Client: The target is a DUF2190 family protein from Pseudomonadaceae: MSAQASKTREGEVLPIVSPGASRGKSALIQGTAFTSDVIQGEALYIFCQSLIHLAEGNTVSDTDAPIDARGGCYLNANRGRQVSVKLLAGEEPATVWIHEVR

The starting binder is this nanobody: EVQLVESGGGLVQPGGSLRLSCAASDYISSFHGVGWYRQAPGKGREFVAAIFSSGRTGYADSVKGRFTISRDNSKNTVYLQMNSLRAEDTAVYYCAAIRYGNLFRYYWGQGTQVTVSS

Where do they meet?

Consultant: Numbering runs sequentially along each chain, without an antibody scheme. The nanobody surrounds a target loop that includes T63 to D68. From CDR2, F52 lies on that loop and R56 reaches the acidic target residues D68 and E91. From CDR3, L103 and F104 rest on target strands at L54, E56 and L75. All structures and effects here come from prediction, and none has been confirmed by experiment.

Client: Each trial edits the best design so far, the parent. What does F52K/G101E/Y106W do?

Consultant: It comes out far behind in the prediction. In the parent, F52 covers target L51, P66, I67 and D68, while G101 and Y106 make hydrogen bonds to target N76 and A65. Lysine may suit the largely nonpolar patch under position 52 poorly, but the variant cannot be placed reliably, and no edit can be singled out.

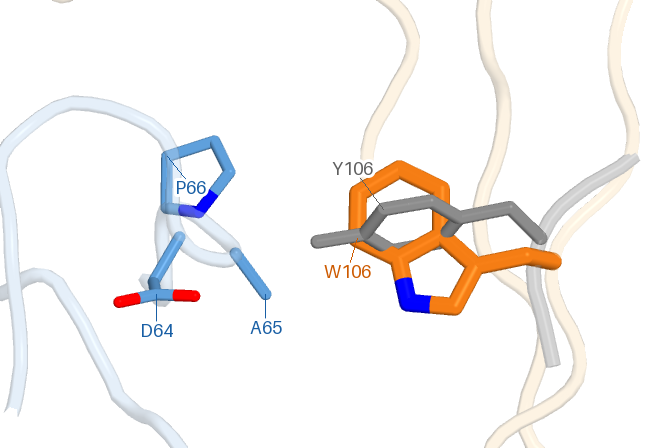
Y106W laid onto the parent's pose near target D64, A65 and P66, with the old side chain gray, the new one orange and target residues blue. Each close-up shows one of several predicted models, with close polar atoms joined by dashes; the text counts only contacts that most of the models share.

Client: And Y106L alone?

Consultant: It is predicted to boost binding and becomes the parent. Leucine gives up tyrosine's hydrogen bond to the backbone of target A65 but still rests against that residue. Binder L103 gains target I67, and F104 gains target L75 and V83, so the smaller side chain may let CDR3 settle onto more nonpolar surface.

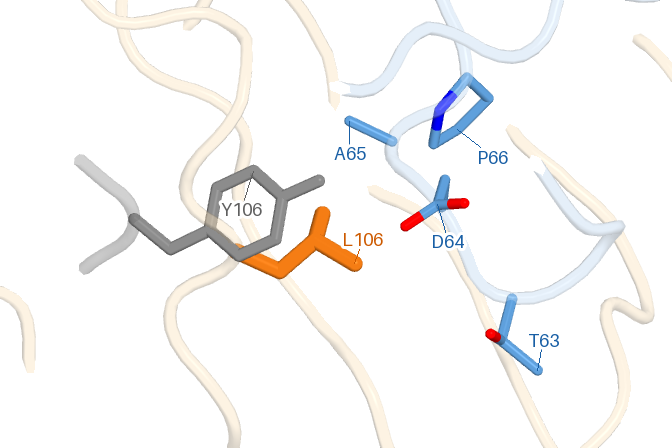
Y106L beside target T63, D64, A65 and P66.

Client: What about R56Y/L103P/F104E/L106F?

Consultant: That is expected to hurt badly. No dependable binding arrangement emerges. The edits remove R56's positive charge and two hydrophobic side chains, L103 and F104, that cover target L54 and L75. Any of those losses could matter.

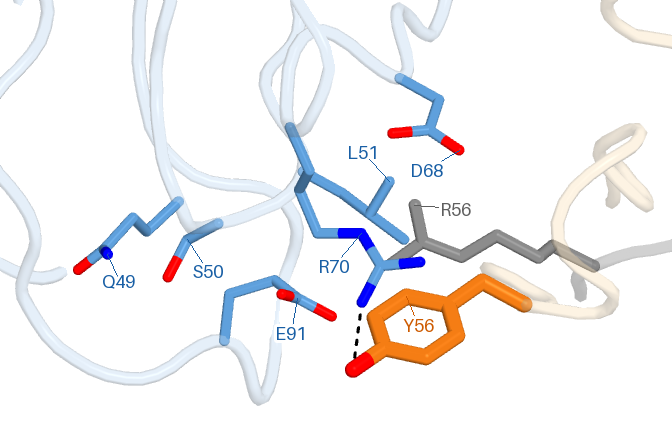
R56Y near target L51, D68, R70 and E91.

Client: How does R56S/N102S/L106Y fare?

Consultant: It falls far behind in the prediction. Serine at 56 hydrogen-bonds to target D68 but cannot replace arginine's salt bridges to D68 and E91. Position 102 makes no lasting contact either way. L106Y undoes the earlier gain, and the CDR3 contacts from L103 to target I67 and from F104 to target V83 disappear.

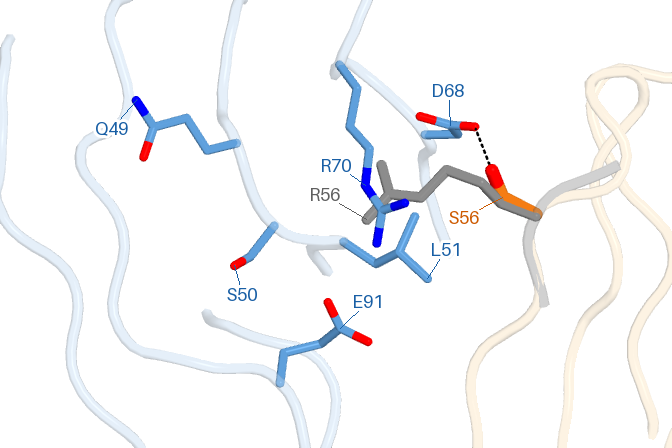
R56S near target Q49, D68, R70 and E91.

Client: And F52M/R56H/G58W?

Consultant: Predicted binding diminishes sharply. The variant has no trustworthy pose, so its contacts cannot explain why. It loses both the aromatic ring at 52 and the arginine at 56, and tryptophan might crowd target L51 and L88, which G58 only grazes.

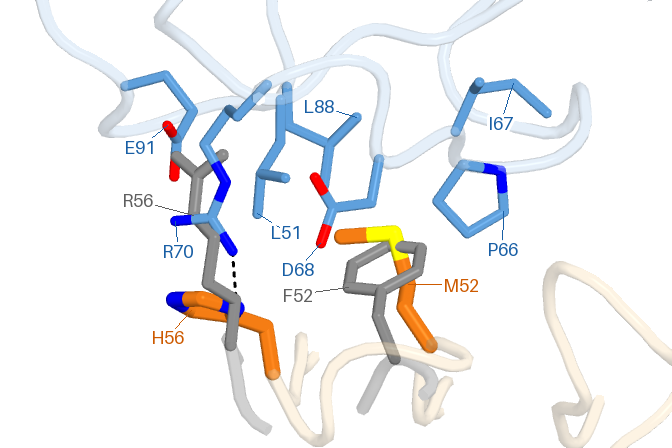
R56H and F52M near target L51, P66, D68 and E91.

Client: What happens with S54R/R56D/I98W?

Consultant: It is expected to hurt a great deal. Position 54 trades its hydrogen bond to target D68 for one to the backbone of target G72. D56 forms a salt bridge with target R70 but brings a negative charge close to D68. W98 adds contact with target A65 and a hydrogen bond to the P66 backbone, apparently too little to compensate.

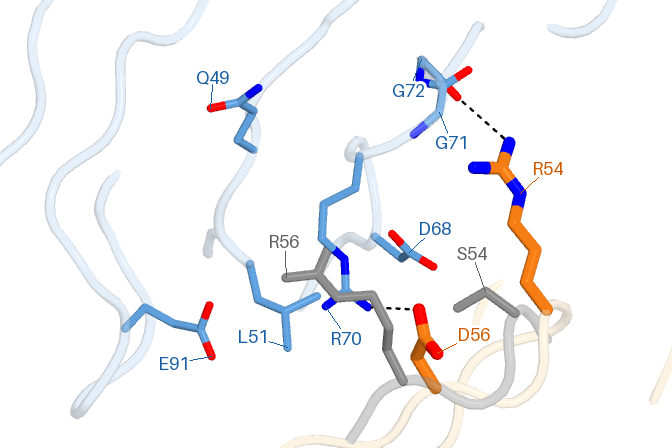
R56D and S54R near target D68, R70, G72 and E91.

Client: And S54Y/Y59F/G101L/L106E?

Consultant: The prediction puts it far behind. Y54 loses the hydrogen bond to target D68, L101 only brushes target N76 where glycine made a backbone hydrogen bond, and E106 leaves target A65. Position 59 stays marginal. Several contacts fail together, so the cause is unresolved.

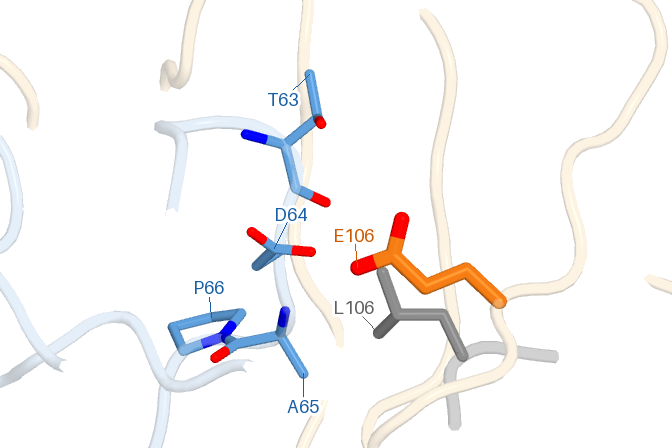
L106E beside target T63, D64, A65 and P66.

Client: What does F31L/G101L/F104L/L106R do?

Consultant: It comes out ahead in the prediction, and all four edits carry forward. This time L101 keeps the backbone hydrogen bond with target N76 and also leans on target Y74. R106 lies along target D64 and A65 and hydrogen-bonds to the T63 backbone, a good use of a long chain with a polar tip. L104 keeps phenylalanine's contacts except target V83, and position 31 stays off the interface. The new contacts at 101 and 106 may explain the gain, but neither edit is isolated.

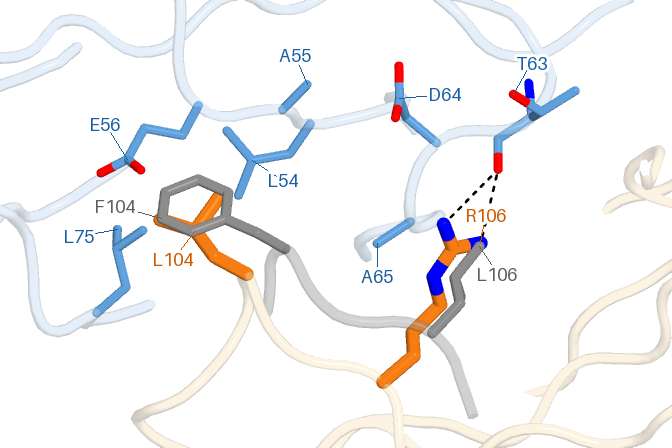
F104L and L106R near target L54, E56, T63, D64, A65 and L75.

Client: How about R56T by itself?

Consultant: It is predicted to diminish binding greatly. Threonine still touches target L51 and hydrogen-bonds to target R70, but the salt bridges to target D68 and E91 go, along with the hydrogen bond to the Q49 backbone. Arginine's reach and charge seem to outweigh any repulsion from R70.

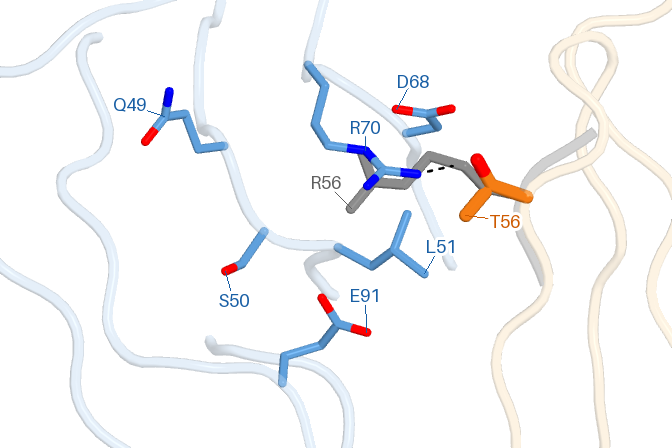
R56T near target Q49, L51, D68, R70 and E91.

Client: And R56H?

Consultant: It is expected to hurt, though less than threonine. Histidine sits against target D68 and R70 and hydrogen-bonds to D68, which may soften the loss. Shorter than arginine and usually neutral, it makes neither salt bridge.

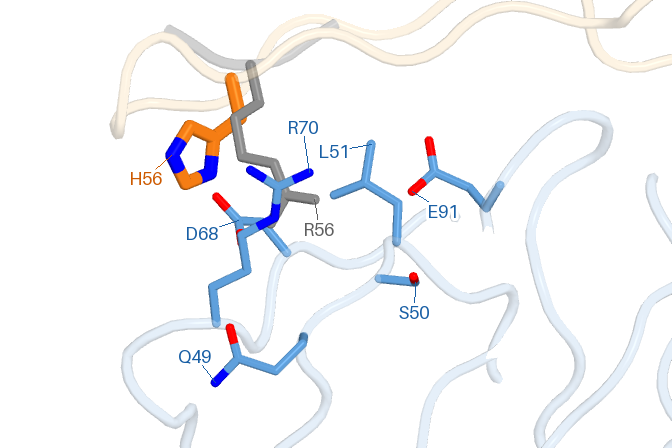
R56H near target Q49, D68, R70 and E91.

Client: What of G33A/Y100P/L101G/R106Y?

Consultant: That comes out behind in the prediction. G101 keeps the backbone bond with target N76 but has no side chain to cover target Y74. Y106 hydrogen-bonds to the target backbone at T63 and A65 while losing contact with D64. A33 skims target P66, and position 100 has no stable contact. Binder Y37 gains hydrogen bonds too, so extra bonds alone do not ensure a better prediction.

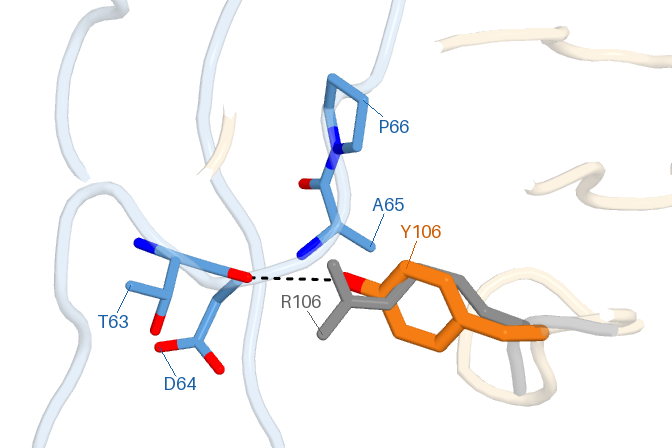
R106Y beside target T63, D64, A65 and P66.

Client: And G33A on its own?

Consultant: Predicted binding is essentially unchanged, and the parent stays. The added methyl group only just reaches target P66. This suggests the previous loss involved the other edits.

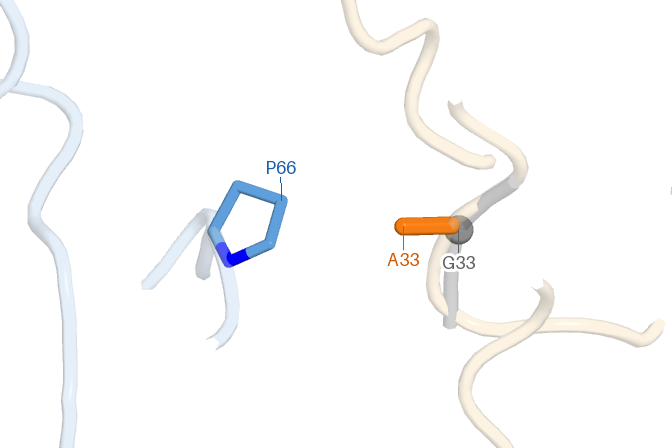
G33A beside target P66.

Client: What does I98E do?

Consultant: It comes out about level in the prediction and is not kept. Isoleucine touches target A65, P66 and I67, whereas glutamate keeps only A65, and several framework contacts shift. Broad nonpolar contact from position 98 seems dispensable.

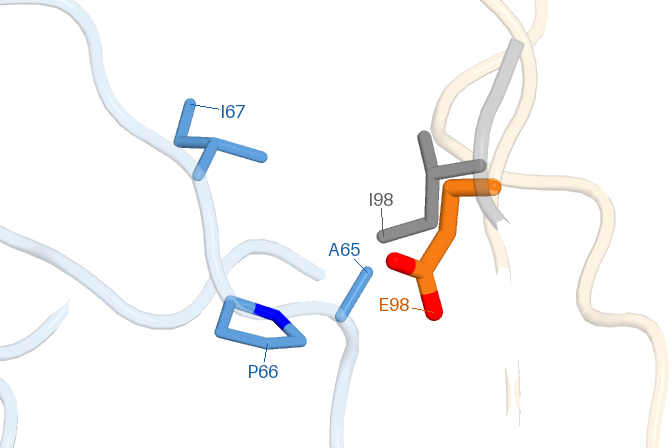
I98E beside target A65, P66 and I67.

Client: And H32V/F52R/L104G?

Consultant: It is predicted to diminish binding severely. In the parent, H32 and F52 both press on target I67 and D68, H32 hydrogen-bonds to the D68 backbone, and L104 covers the target strands. Changing all three plausibly loosens both parts of the site, but the variant's placement is too uncertain to tell.

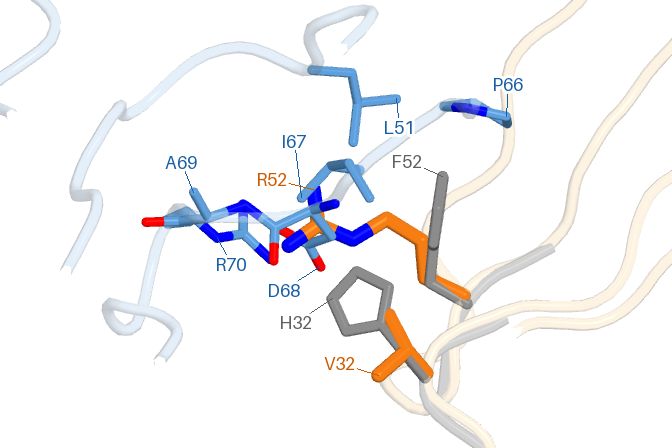
F52R and H32V laid onto the parent's pose near target L51, P66, I67 and D68.

Client: How does G33S/I98L/Y100P fare?

Consultant: It is expected to help, and it becomes the parent. S33 grazes target P66, L98 keeps target A65 while releasing P66 and I67, and P100 makes no persistent contact. Binder L104 gains target V83 and loses target A55. These contacts do not clearly explain the gain. Proline might stiffen CDR3 in a useful shape, though it also appeared in a combination that fell behind.

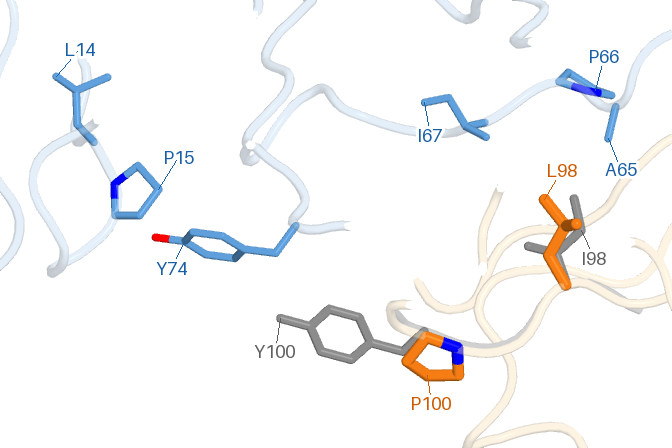
I98L and Y100P with target A65, P66, I67 and Y74.

Client: What about T57I/G58T/L98W/R106L?

Consultant: It lands far behind in the prediction. W98 spreads onto target I67, C73 and L75, and T58 meets target L51 as position 57 leaves it. However, L106 lacks the hydrogen bond to target T63, L101 loses its backbone bond with target N76, and framework F47 comes off target H53 and P66. The added bulk may displace neighboring contacts.

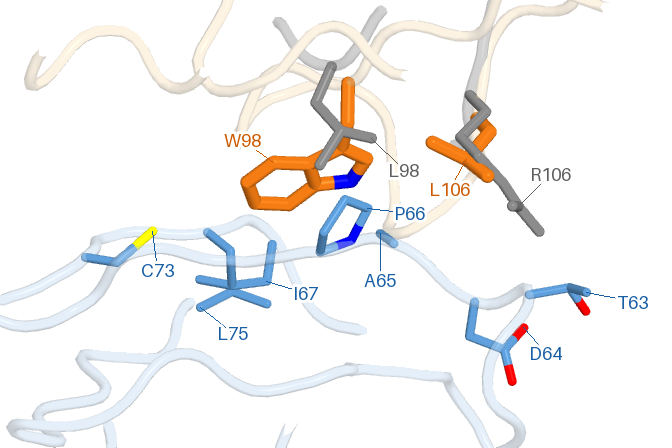
L98W and R106L near target T63, A65, I67, C73 and L75.

Client: And L98I/L101G/L104F/R106A?

Consultant: That is expected to hurt considerably. I98 still meets target A65, and F104 covers much the same surface as leucine. The clearer losses are G101 leaving target Y74 uncovered and A106 falling short of target T63, D64 and A65. Those two are the likelier causes, though the trial does not separate them.

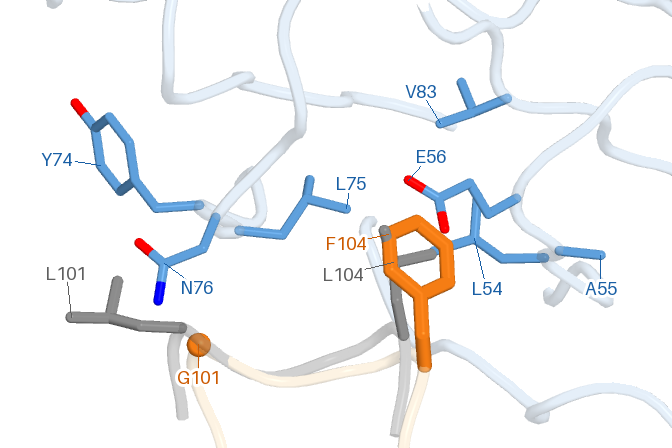
L104F and L101G near target L54, Y74, L75, N76 and V83.

Client: What does L104H do?

Consultant: Predicted binding drops steeply. Leucine lies against target L54, E56, L75 and V83. Histidine keeps only L75 and adds a hydrogen bond to the backbone of target N76. A polar ring appears to be a poor substitute on this mostly hydrophobic patch.

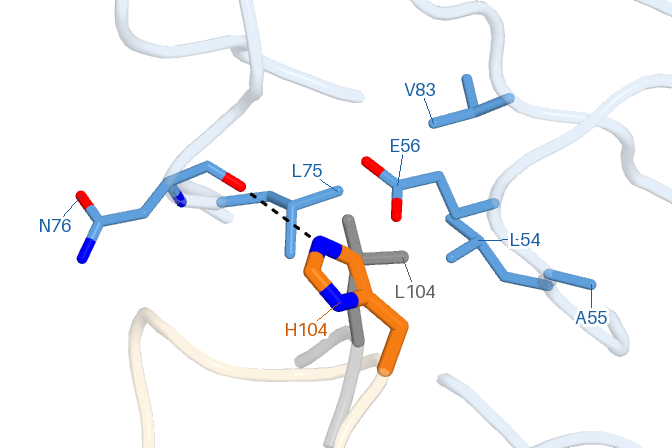
L104H near target L54, E56, L75, N76 and V83.

Client: And R56D/L98I/L101G?

Consultant: It comes out far behind in the prediction. D56 again pairs with target R70, giving up the salt bridges to target D68 and E91 and probably repelling D68. G101 loses both its hold on target Y74 and the backbone bond with target N76, while I98 keeps target A65. The single edits at 56 make the charge reversal a strong suspect.

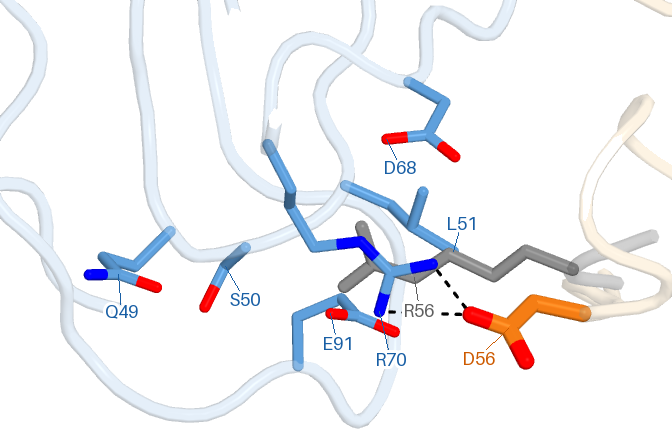
R56D near target Q49, D68, R70 and E91.

Client: Which design is best overall?

Consultant: The current parent, which carries F31L/G33S/I98L/Y100P/G101L/F104L/Y106R relative to the start. It comes out far ahead of the start in the prediction, with a confidently modelled interface. Its sequence is: EVQLVESGGGLVQPGGSLRLSCAASDYISSLHSVGWYRQAPGKGREFVAAIFSSGRTGYADSVKGRFTISRDNSKNTVYLQMNSLRAEDTAVYYCAALRPLNLLRRYWGQGTQVTVSS

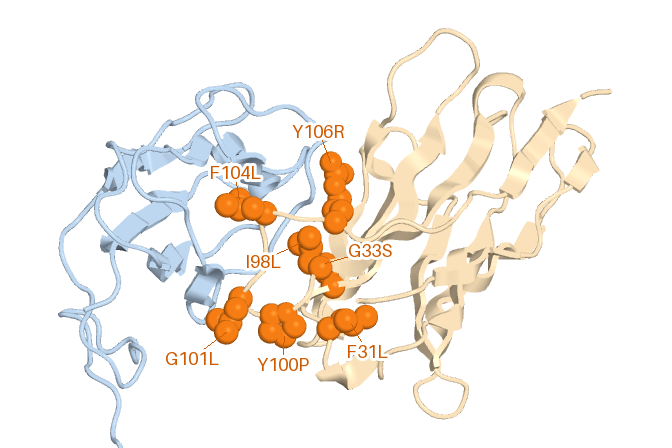
The whole final complex, with the target pale blue, the binder pale orange and side chains that differ from the start as orange spheres.

Client: So what does this target want from a binder?

Consultant: The predictions most clearly favor arginine at binder position 56, long and positive enough to bridge target D68 and E91, and a hydrophobic side chain such as leucine at 104, over target L54, L75 and V83. Single edits support both.

With less direct evidence, they favor keeping binder H32, aromatic F52 and small, polar S54 around target P66 to D68, and hydrophobic L103 on target I67, C73 and L75. The best design also has L101 on target Y74, with its backbone bonded to target N76, and R106 along target T63 to A65. At 106, leucine also does better than tyrosine. Positions 33 and 98 tolerate some change.

The predictions argue against shorter, neutral or acidic residues at 56 and polar ones at 104. Charge at 52, tryptophan at 98, and alanine or glutamate at 106 also look unfavorable, although each appears only alongside other edits.